# Fitting a Nanobody to a Bacterial DUF4926 Protein

The surface our binder covers is largely hydrophobic, built from strands, loops and a helix of the target, a bacterial DUF4926 domain-containing protein. Every structure and binding effect here is computed, not measured.

Target sequence: MNTECSQSSHFALCLNNEGYKASLEIGKLYRVIADEQATTHGLIRIVDESGEDYAFSVDRFYPIQLPQTIEAVLLTAS

Starting nanobody: QLQLVESGGGLVQPGGSLRLSCEASGFISEILIMYWYRQAPGKQRELVAFITSDGGTYYADSVKGRFTISRDNAKNTVYLQMNSLRPEDTAIYYCVTLDFPYYSILTYWGKGTPVTVSS

Numbering runs sequentially along each chain, not by an antibody scheme. Of the nanobody's binding loops, CDR1 initially reaches from target Leu13 and Gly27 to Pro67 and Ile70. CDR2 lies around target Leu15 and Tyr62, CDR3 meets the helix bearing Ile70, Val73 and Leu74, and the framework touches target Ile26. Each mutant is built on and compared with the baseline, the best design so far.

## 1. I28T/D99Y

Q: Can I order I28T/D99Y without worrying about losing binding?

A: Yes, binding is predicted to improve, and this becomes the baseline. Neither position, in CDR1 and CDR3 respectively, steadily touches the target before or after. Binder Phe100 gains target Val73, while binder Tyr103 loses target Ala77. The benefit seems indirect, and we cannot credit either change alone.

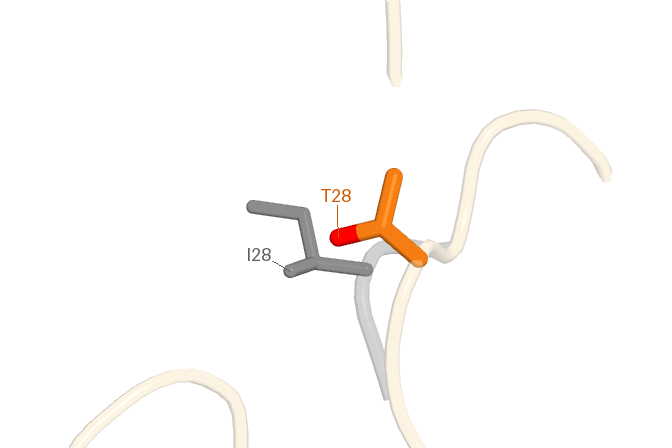
I28T, with the old binder laid onto the new pose, shows the old side chain gray and the new orange, with no target residue (otherwise blue) near enough to draw. The close-ups each come from a single predicted structure, whose polar contacts are dashed; the text follows the consensus of the predictions, so the two can differ.

## 2. Y35F

Q: Suppose Y35F is introduced into CDR1. What happens to binding?

A: It is predicted to weaken. Binder Tyr35 rests against target Leu13 and Gly27 and hydrogen-bonds to the Gly27 backbone. Phenylalanine keeps only Leu13. Contacts shift elsewhere too, but the missing hydroxyl is the likeliest cause.

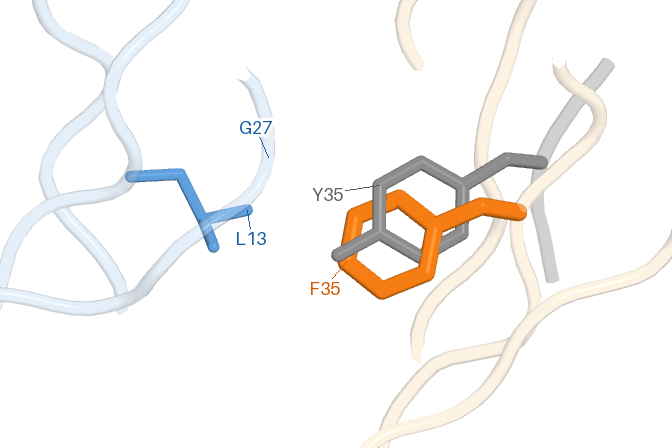
Y35F beside target Leu13 and Gly27.

## 3. L32R/Y103E

Q: Which direction does binding move with L32R/Y103E?

A: Sharply downward, in the prediction. Binder Leu32 in CDR1 touches target Pro67, and binder Tyr103 in CDR3 touches target Val73. The mutant cannot be placed reliably, so its contacts are unknown. Charges probably suit these nonpolar partners poorly, though either change could be responsible.

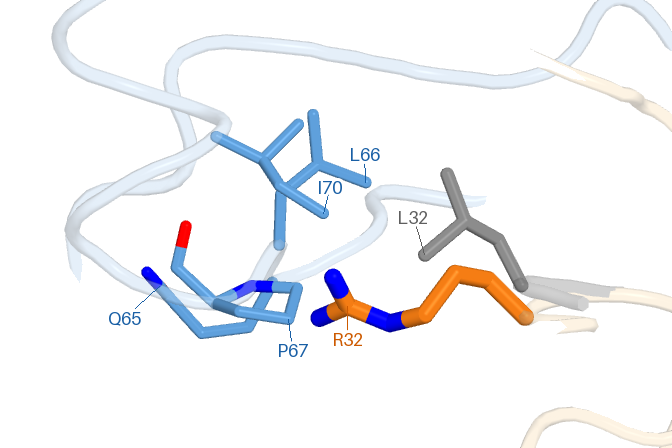
L32R, laid onto the baseline pose, with target Gln65, Leu66, Pro67 and Ile70.

## 4. E30I/L32Y

Q: Can I make E30I/L32Y without sacrificing binding?

A: No, predicted binding drops. In CDR1, Glu30 grazes target Pro67 and Ile70, while binder Leu32 leans on that proline. The mutant's placement is uncertain. Tyrosine may be too bulky here, but neither change is tested alone.

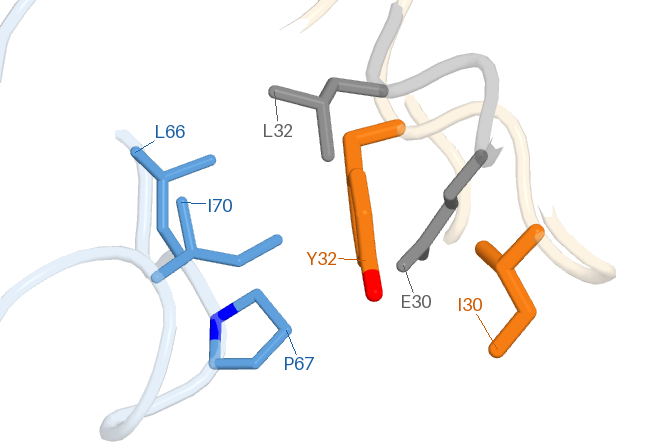
E30I/L32Y near target Leu66, Pro67 and Ile70.

## 5. Y35P/F50Y

Q: Suppose we introduce Y35P/F50Y. How does binding respond?

A: It is expected to weaken greatly, and no dependable complex emerges. Proline cannot make binder Tyr35's hydrogen bond to target Gly27 and may distort the binder's strand. In CDR2, the ring covering target Leu13, Leu15 and Tyr62 acquires a hydroxyl. This mutant cannot separate those effects.

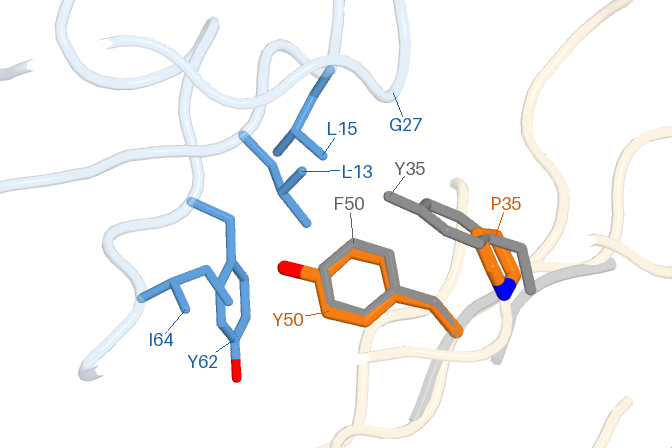
Y35P/F50Y, laid onto the baseline pose, with target Leu13, Leu15, Gly27 and Tyr62.

## 6. Y35R

Q: Which way does Y35R move binding?

A: Downward, by prediction, with the binder's position left unclear. Arginine can donate hydrogen bonds, but it probably cannot replace a rigid ring that lies on target Leu13 while presenting a hydroxyl to Gly27.

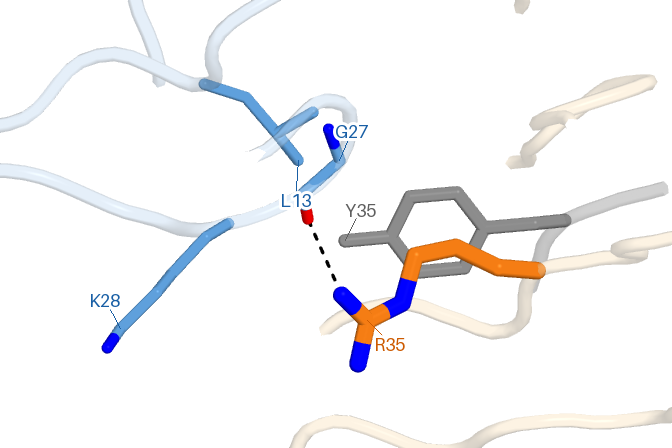
Y35R with target Leu13, Gly27 and Lys28.

## 7. G56S

Q: Can I order G56S and count on keeping binding?

A: No, binding is predicted to fall. Gly56 in CDR2 only brushes target Tyr62, and the serine mutant has no trustworthy placement. Contacts explain little here; the loop may need glycine's unusual backbone freedom.

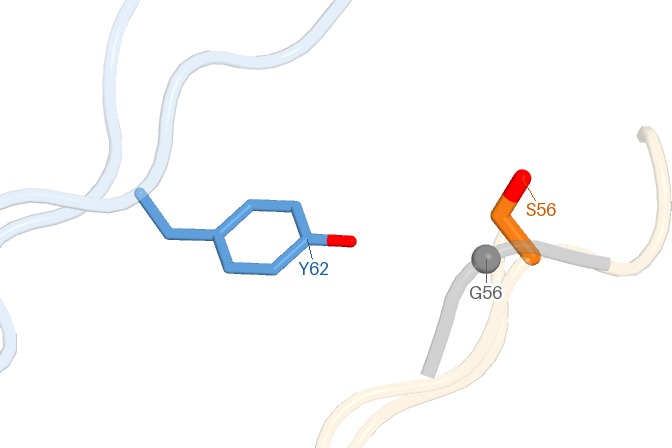
G56S beside target Tyr62.

## 8. F100R/Y103L

Q: Suppose CDR3 receives F100R/Y103L. What happens to binding?

A: Computed binding weakens greatly. Binder Phe100 covers target Ile70, Val73 and Leu74, with binder Tyr103 joining it on that valine. The mutant's contacts are unresolved. A charge against this greasy helix is plausibly costly, although the leucine may contribute.

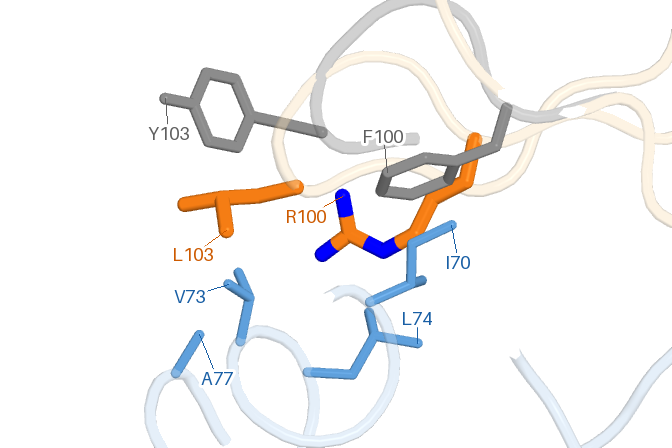
F100R/Y103L with target Ile70, Val73, Leu74 and Ala77.

## 9. T52F/F100N

Q: Which direction does binding take with T52F/F100N?

A: Steeply downward in the prediction, with no convincing bound arrangement. Thr52 in CDR2, which only skims target Ile64, becomes much larger, while binder Phe100 becomes small and polar. Crowding, lost cover on the target helix, or both could explain it.

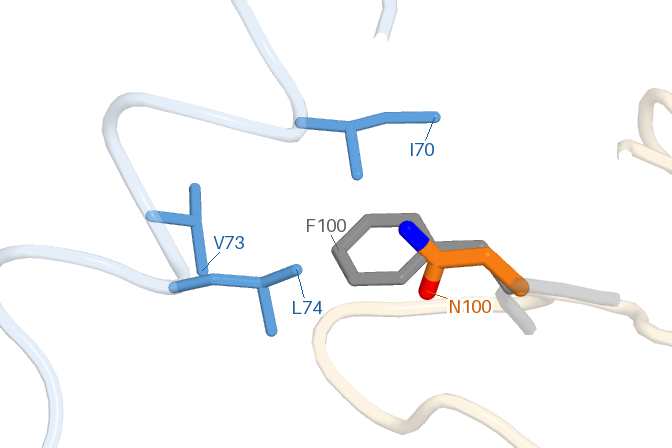
F100N, laid onto the baseline pose, with target Ile70, Val73 and Leu74.

## 10. L98Q

Q: Can I use L98Q without losing binding?

A: No, modelled binding drops, and the mutant's placement is doubtful. Leu98 in CDR3 has no steady target contact in the baseline, so contacts offer no direct explanation. It does touch target Leu29 in the starting design, suggesting nonpolar surroundings unsuited to an amide.

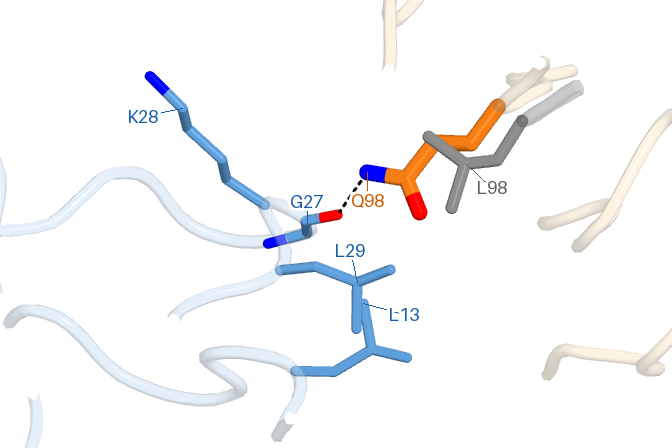
L98Q near target Leu13, Gly27, Lys28 and Leu29.

## 11. F50Y

Q: Suppose F50Y is introduced alone. What becomes of binding?

A: It is predicted to weaken greatly, even without the proline of mutant 5. Binder Phe50 sits against target Leu13, Leu15 and Tyr62, and adding just a hydroxyl leaves no reliable complex. That group may lack room or a hydrogen-bond partner.

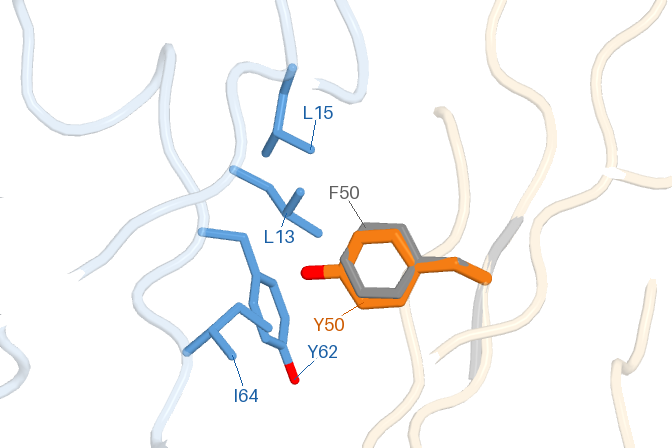
F50Y, laid onto the baseline pose, with target Leu13, Leu15, Tyr62 and Ile64.

## 12. Y58R

Q: Where does binding go with Y58R?

A: Far downward, as computed. Tyr58 in CDR2 lies against target Leu15 and Tyr62, whereas the mutant cannot be positioned with confidence. A flexible, charged chain is probably a poor substitute for the ring.

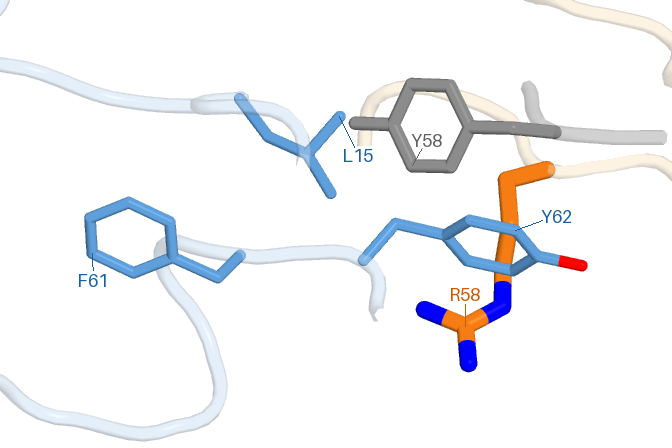
Y58R with target Leu15, Phe61 and Tyr62.

## 13. F50M

Q: Can I order F50M without risking binding?

A: No, binding is expected to drop, though less than with tyrosine, and the new contacts are uncertain. Methionine is still hydrophobic, so target Leu13, Leu15 and Tyr62 seem to prefer phenylalanine's flat shape as well as its nonpolar character.

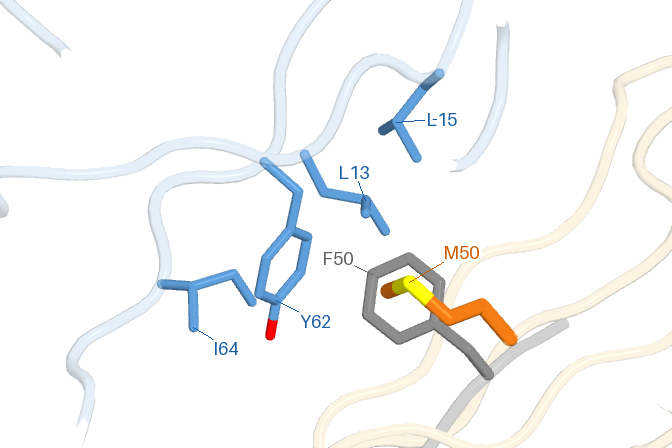
F50M with target Leu13, Leu15, Tyr62 and Ile64.

## 14. Y58I

Q: Suppose the binder carries Y58I. What happens to binding?

A: It weakens in the prediction, less severely than with arginine, and the bound geometry is again unsettled. Isoleucine avoids a charge but probably cannot span target Leu15 and Tyr62 as the ring does.

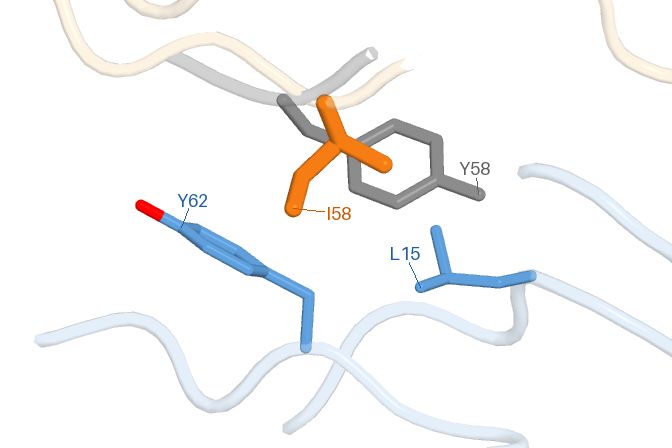
Y58I beside target Leu15 and Tyr62.

## 15. I105T

Q: Which direction does binding move with I105T?

A: Upward, by prediction, giving a new baseline. This CDR3 position touches target Leu74 as either isoleucine or threonine, so a smaller branched side chain seems sufficient. Binder Glu30 gains target Ile70, while binder Leu32 and Ile33 lose target Pro67 and Ile64, respectively. These shifts do not clearly explain the gain.

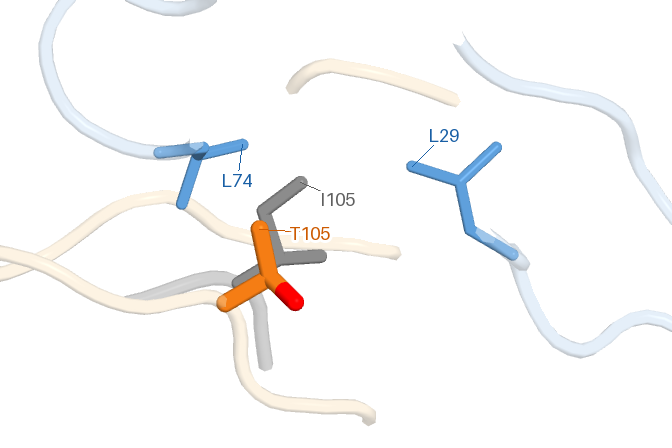
I105T with target Leu29 and Leu74.

## 16. S29G

Q: Can I add S29G without giving up binding?

A: Yes, predicted binding improves, and the change joins the baseline. Neither serine nor glycine at this CDR1 position steadily touches the target, and binder Tyr103 loses target Val73. Glycine may let the loop settle more comfortably, but the contacts do not show why it helps.

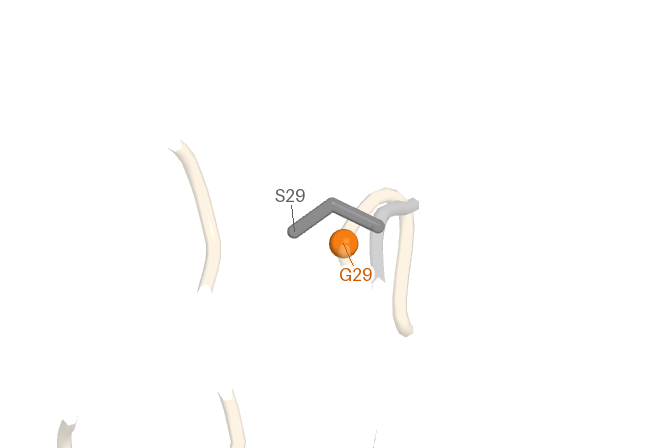
S29G, with no target residue close enough to draw.

## 17. F100W

Q: Suppose we make F100W. How does binding fare?

A: It is predicted to weaken. Tryptophan keeps phenylalanine's partners, target Ile70, Val73 and Leu74. However, binder Thr105 loses target Leu74, and binder Tyr35 replaces Ile33 against target Leu13. The larger ring may nudge the rest of the interface into a poorer fit.

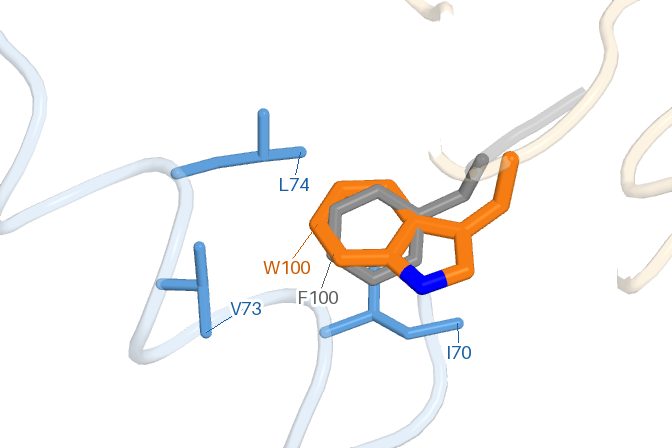
F100W with target Ile70, Val73 and Leu74.

## 18. P101A

Q: Which way does binding go with P101A?

A: Upward, as modelled, and the change is kept. Neither residue at this CDR3 position makes steady target contact. Binder Tyr103 regains target Val73, and binder Leu32 moves from target Leu66 to Pro67. Releasing proline's backbone constraint may help the loop seat against the helix.

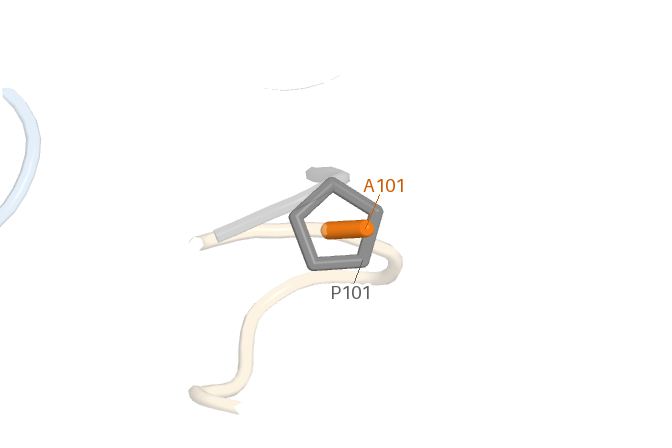
P101A, with no target residue near enough to show.

## What this target wants

The best design combines I28T/S29G/D99Y/P101A/I105T. It is predicted to bind far better than the start, with a confidently modelled interface.

Final sequence: QLQLVESGGGLVQPGGSLRLSCEASGFTGEILIMYWYRQAPGKQRELVAFITSDGGTYYADSVKGRFTISRDNAKNTVYLQMNSLRPEDTAIYYCVTLYFAYYSTLTYWGKGTPVTVSS

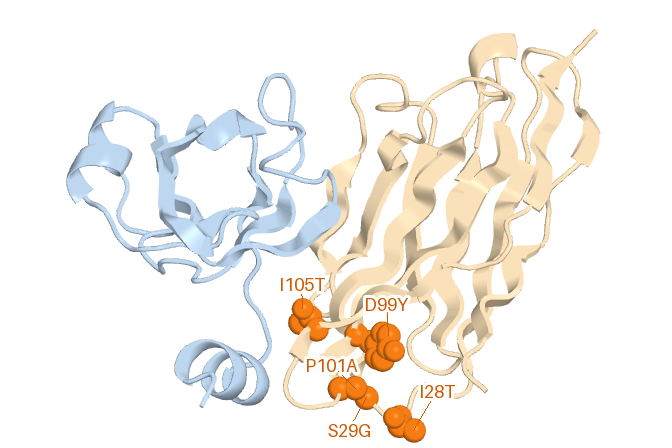
The final complex, with the target pale blue, the binder pale orange and side chains that differ from the start as orange spheres.

The predictions favor keeping the binder's aromatic core while adjusting the loops around it. Of the retained changes, only position 105 steadily touches the target, and threonine serves there.

Binder position 35 favors tyrosine, whose hydroxyl reaches the target Gly27 backbone. Position 50 favors phenylalanine over target Leu13, Leu15 and Tyr62, with tyrosine alongside at binder position 58. Position 100 favors phenylalanine against the target helix. Binder Leu32 and Tyr103 supply flanking contacts, though they are only changed in pairs. Binder Ile33 on target Leu13, and framework Tyr37 and Leu47 on target Ile26, remain untested.

The predictions disfavor charge in the binder's aromatic core, losing the hydroxyl at 35, adding one at 50, removing the rings at 50 or 58, and enlarging the ring at 100. They also favor keeping binder Gly56 over serine and Leu98 over glutamine, however modest their contacts look.